# Side-chain edits to a minibinder against a DUF4912 protein

The target was a DUF4912 domain-containing protein from Ignavibacteria, possibly a single domain of it: MPLKKPNEIPKIPKTRRKSISALKKAIPLKKKTEIEFEVRFFFKYDGALRKQFYVIFINTIKEFSYLNYEVAVEVARNKDVIDISLQGLNMKHSYLVEPRSAYKELLFEDLYGEYTINLIKQDGSINTAILNFNIFKKEMALVAEKIPPKKNNSRFCTFIIEKDYFTFQKSETKK

The starting design was a helical minibinder of 64 residues: GAAEEFAEILEMSIEIMVSLGFHKEPDKMLDKLEKAFKELATSEEEKKAVERVIAKWREIFAQQ

The site combined target strand residues, including F37, T60, Y69 and L86 to L89, with a loop spanning K62 to L67. The binder met it through its first two helices and the loop between them. All structures and binding effects are computed estimates, still awaiting experimental confirmation.

Each candidate was made from the running best, initially the starting design, and compared with it. Edits were carried forward only where stated, and edited positions always belong to the binder.

## Candidate 1

The edits were A to E at position 2, L to M at position 20 and F to Y at position 61. Only L20, in helix 1, had steady contacts, resting against target E36, F37 and T60. The predicted effect was negative, and no reliable binding mode emerged. Flexible methionine may have fitted this patch less snugly, though the other edits could have contributed.

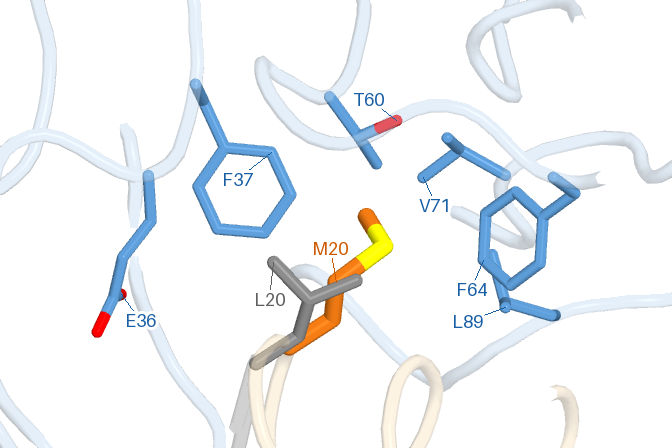
L to M at position 20 on the earlier pose, near target E36, F37 and T60, with the old side chain gray, the new one orange and target residues blue. Each close-up shows one of several predicted models, with close polar atoms joined by dashes; the text follows the consensus of the predictions, so the two can differ.

## Candidate 2

Helix 1 received E to D at position 8, E to K at position 15 and V to P at position 18. E8 had grazed target R17, while the others made no lasting contact. This candidate was predicted to bind more weakly, and its placement was uncertain. Proline lacks a backbone amide hydrogen and may have distorted the helix.

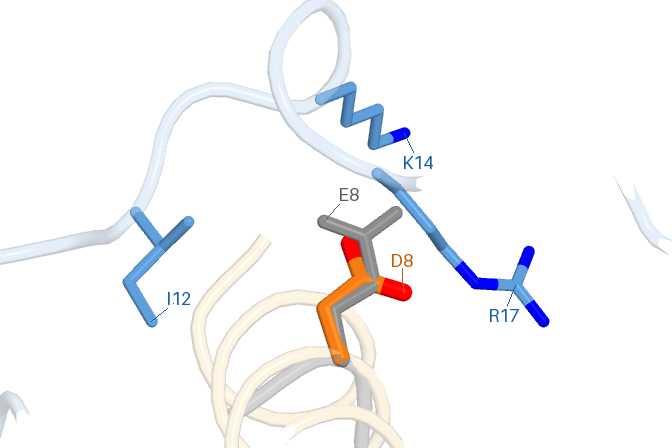
E to D at position 8 on the earlier pose, near target K14 and R17.

## Candidate 3

This candidate combined E to R at position 8, E to D at position 15 and L to R at position 33. Binder E8 and L33 had brushed target R17 and Y69, respectively, and E15 had no steady partner. A predicted loss followed, without a dependable pose. The arginines plausibly brought like charge near target R17 and put charge in a nonpolar part of helix 2.

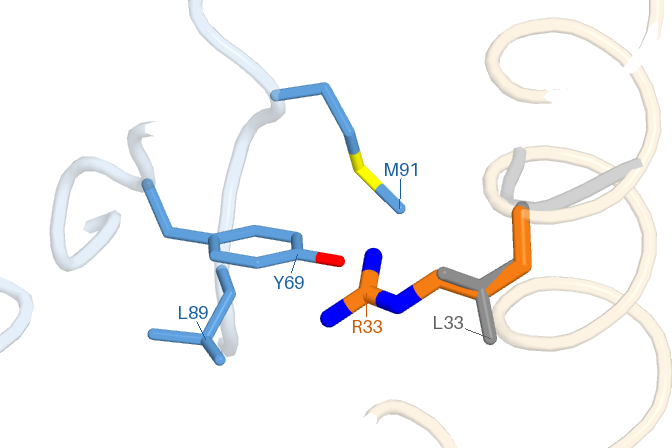
L to R at position 33 on the earlier pose, near target Y69, L89 and M91.

## Candidate 4

E to D at position 5 accompanied S to R at position 13. E5 had no regular contact, whereas S13 hydrogen-bonded to target Y69. The pair was expected to hurt binding, and the complex could not be modelled with confidence. Arginine may have been too long for the space beside Y69.

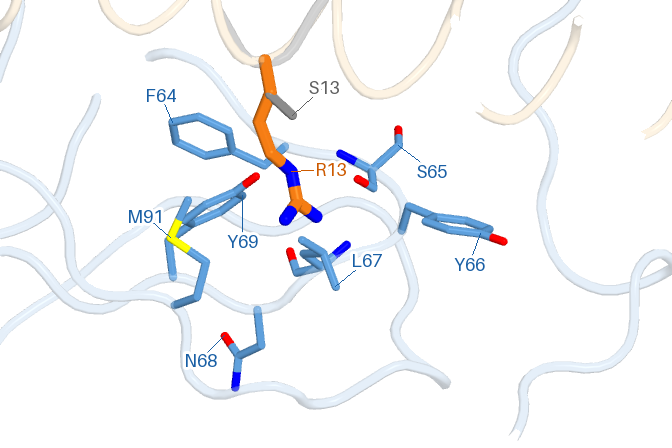
S to R at position 13 on the earlier pose, near target S65, L67 and Y69.

## Candidate 5

The edits were E to W at position 8, which lay lightly against target R17, and L to V at position 40, which packed against target L67. They were predicted to destabilize the complex, leaving its geometry unresolved. Valine's short reach and low helix propensity offered one explanation, and the loss of glutamate near R17 another.

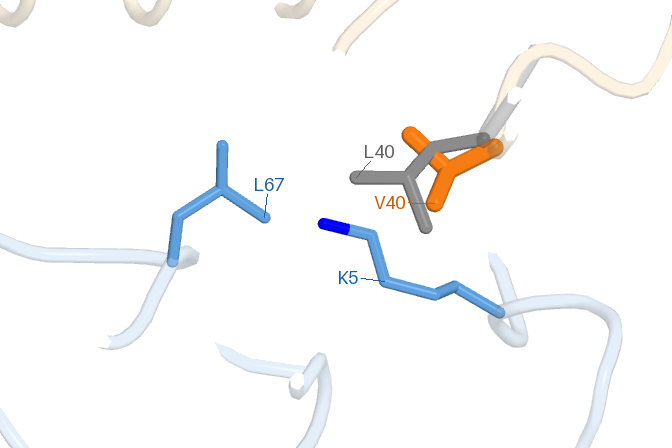
L to V at position 40 on the earlier pose, near target K5 and L67.

## Candidate 6

In helix 2, A to L at position 36 was paired with L to K at position 40. The old residues had contacted target M91 and L67, respectively. Predicted binding was essentially unchanged, and the running best stood. In a shifted pose, binder L36 reached both L67 and M91, while K40 hydrogen-bonded to the backbone of target H93. The new leucine may have replaced the packing lost at position 40.

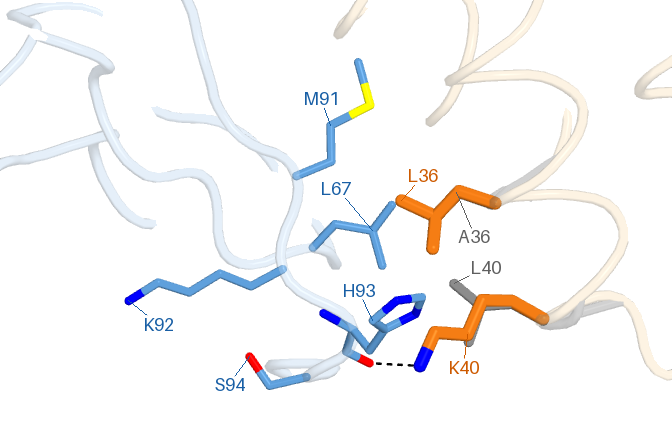
A to L at position 36 and L to K at position 40 near target L67, M91 and H93, with the old binder laid onto the new pose.

## Candidate 7

Next came E to R at position 39 and T to L at position 42. E39 had hydrogen-bonded to target H93, and T42, in a loop, had no stable contact. The predicted effect was negative, with no trustworthy pose. Losing the hydrogen bond may have mattered, as might replacing a threonine suited to capping the next helix.

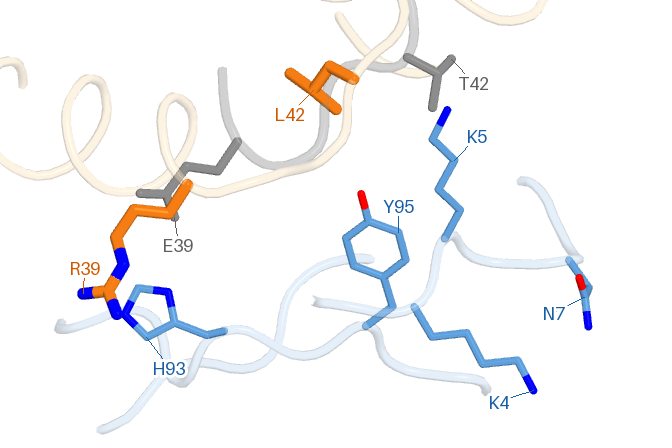
E to R at position 39 and T to L at position 42, near target H93 and Y95.

## Candidate 8

Helix 1 carried I to T at position 16 and L to A at position 20. I16 had lain against target K62 and F64, and L20 against target E36, F37 and T60. Weaker binding was predicted, and no clear arrangement was found. Both edits removed nonpolar surface, probably leaving this region underpacked.

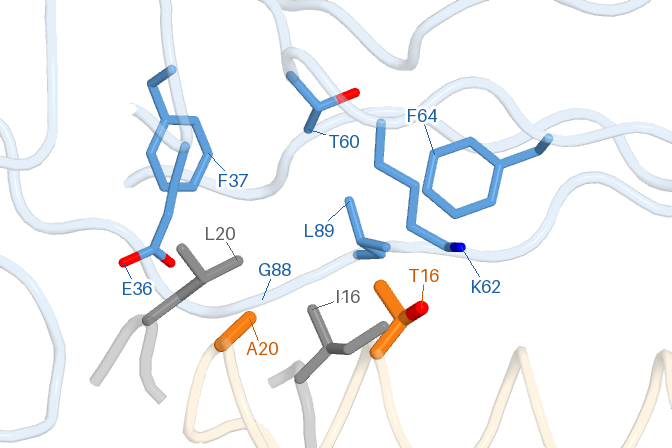
I to T at position 16 and L to A at position 20, near target F37, T60, K62 and F64.

## Candidate 9

L to A at position 33 was combined with F to Y at position 61. L33 had only skimmed target Y69, and F61, in helix 3, had no persistent target contact. The result was a predicted loss with an uncertain pose. Such sparse contacts did not explain it, although the binder's own core may have been disturbed.

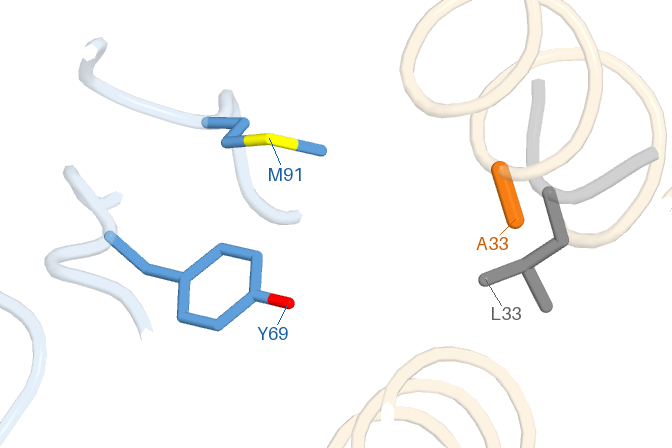
L to A at position 33, near target Y69 and M91.

## Candidate 10

The edits were S to N at position 13, which hydrogen-bonded to target Y69, and H to N at position 23, a loop residue without a steady partner. A large predicted gain made this the running best, and both edits were carried forward.

Binder N13 retained the hydrogen bond, packed against Y69 and added a hydrogen bond to the target S65 backbone, while N23 made no lasting contact. As the pose shifted, binder I9, A36 and F37 gained packing on target S65, L67 and Y66, respectively. Asparagine's compact amide, which can both donate and accept hydrogen bonds, probably suited the gap at position 13, though neither edit was tested alone.

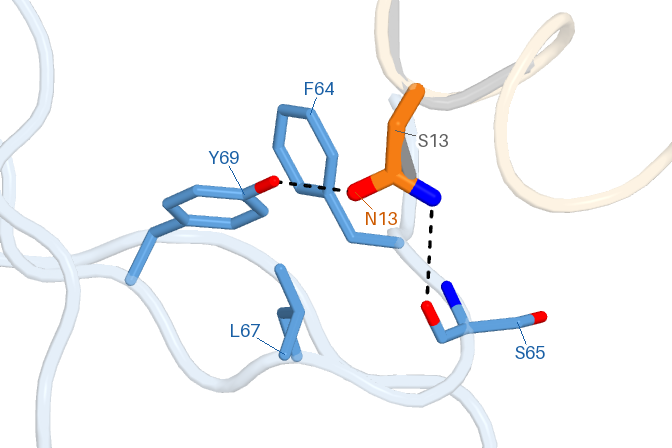
S to N at position 13 near target S65 and Y69, with the old binder laid onto the new pose.

## Candidate 11

The binder's first loop received F to L at position 22 and E to D at position 25. F22 had covered target F37 and L86 to L89, while E25 had grazed target K14 and T15. Binding was predicted to be much weaker. Binder L22 lost target L86 and Q87, and D25 had no steady contact. The pose shifted, bringing binder K24 to target Q87 and binder L33 to target Y69, but this apparently could not replace the broad aromatic ring.

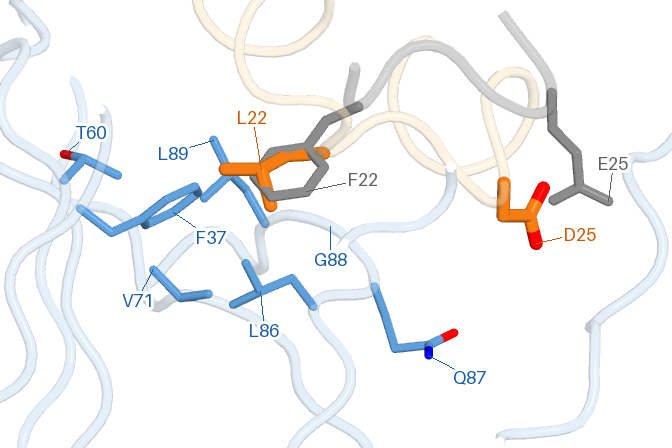
F to L at position 22 and E to D at position 25, with target F37 and L86 to L89.

## Candidate 12

This candidate carried I to F at position 9, K to L at position 32 and F to V at position 37. Binder I9 had contacted target S65 and Y66, K32 target M91, and F37 target Y66 and L67. The predicted effect was strongly negative, and no credible pose remained. Extra bulk at position 9 and less at 37 may have spoiled the fit around Y66.

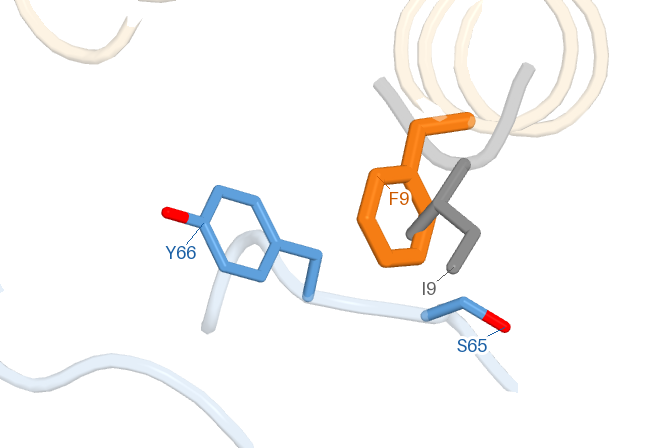
I to F at position 9, beside target S65 and Y66.

## Candidate 13

The edits were N to Y at position 13 and F to Y at position 37. N13 had bridged target S65 and Y69, and binder F37 had rested on target Y66 and L67. They were predicted to destabilize the complex greatly, with no reliable placement. Like arginine, tyrosine was probably too large at position 13, and the hydroxyl at 37 may have been poorly accommodated.

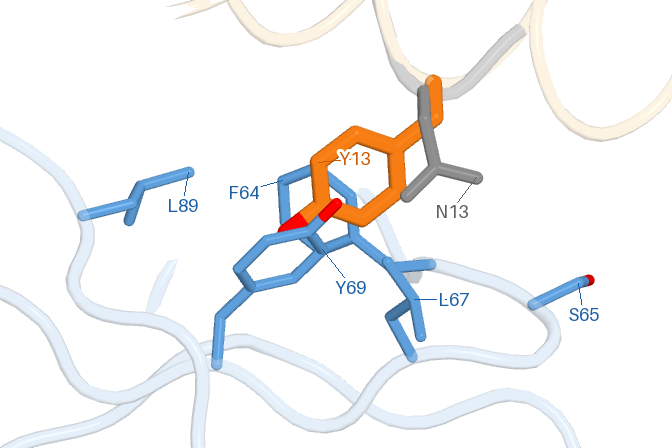
N to Y at position 13 on the earlier pose, near target S65 and Y69.

## Candidate 14

M to I at position 17 came with K to F at position 24 and E to K at position 39. M17 had packed against target Y69 and L89, while K24 and E39 had only brushed target I12 and Y95, respectively. Predicted to bind far more tightly, this candidate became the running best with all three edits.

Binder I17 contacted only Y69, and F24 and K39 had no steady partners. In the shifted pose, binder N23 packed against target Q122 and hydrogen-bonded to it through the backbone, while binder L20 lost target E36. The edited residues' contacts did not explain the gain, which may have come from reseating the binder's loop.

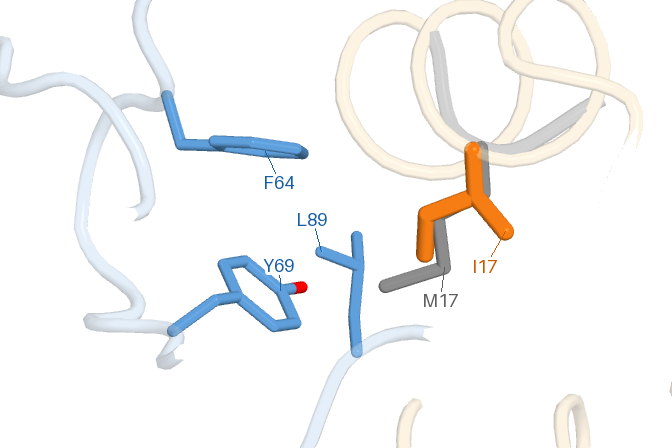
M to I at position 17 near target Y69 and L89, with the old binder laid onto the new pose.

## Candidate 15

Helix 1 received E to L at position 4, E to D at position 8 and I to V at position 9. E4 had formed a salt bridge with target R17, E8 had packed against that arginine, and I9 had contacted target S65 and Y66. These edits were expected to hurt binding. The pose shifted, and binder V9 kept its partners while L4 and D8 had none. Uncharged leucine and short aspartate probably left R17 unsatisfied.

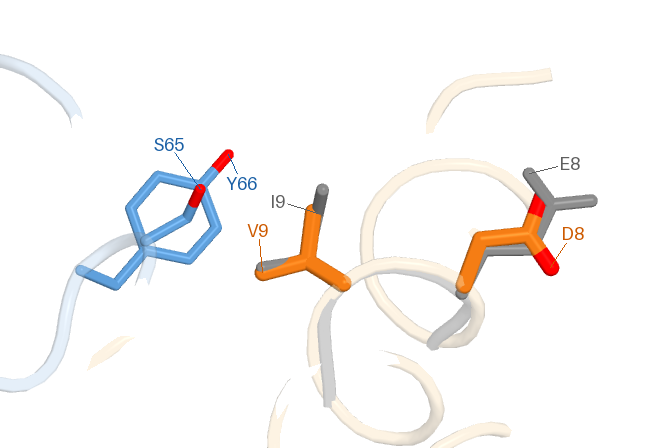
E to D at position 8 and I to V at position 9, with target S65 and Y66 and the old binder laid onto the new pose.

## Candidate 16

The edits were F to Y at position 6, I to K at position 17 and F to I at position 22. F6 had contacted target Y66, I17 target Y69, and F22 target F37 and L86 to L89. There was a large predicted loss, and the pose was indeterminate. Burying a lysine and again removing the ring at position 22 were both plausible causes.

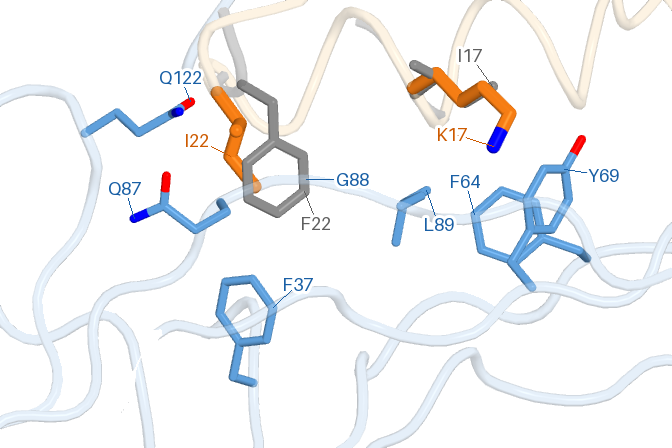
I to K at position 17 and F to I at position 22 on the earlier pose, near target F37, Y69 and L89.

## What the target wants from a binder

Candidate 14 was the best overall, with a confidently modelled interface and far tighter predicted binding than the start: GAAEEFAEILEMNIEIIVSLGFNFEPDKMLDKLEKAFKKLATSEEEKKAVERVIAKWREIFAQQ

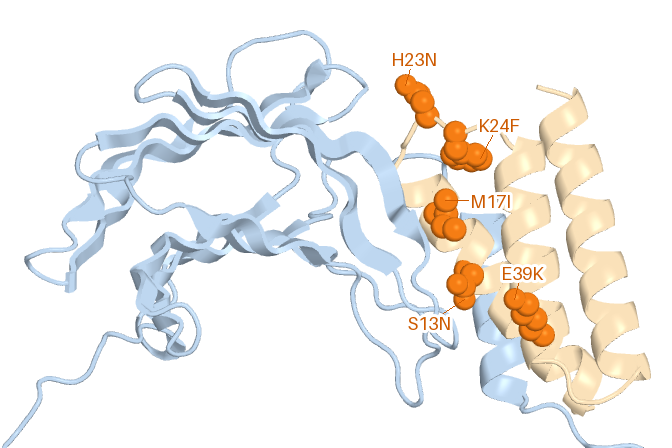
The final complex, with the target pale blue, the binder pale orange and side chains differing from the start as orange spheres.

The predictions favored a compact hydrogen-bonding residue at binder position 13, where asparagine linked target Y69 to the S65 backbone, and phenylalanine at position 22, over target F37 and L86 to L89. Nonpolar side chains supported these anchors: binder F6, I9 and F37 around target Y66, I16 against target K62 and F64, I17 against target Y69, and L20 against target T60 and L89. At the edges, binder E4 and E8 met target R17, S19 hydrogen-bonded to target K62, and N23 engaged target Q122.

The predictions disfavored bulky residues at position 13, aliphatic replacements at 22, smaller side chains at 16, 20 and 33, positive charge at 17 or 33, proline within helix 1, and loss of the glutamates facing target R17. Because every candidate combined edits, these preferences for individual positions remained inferences.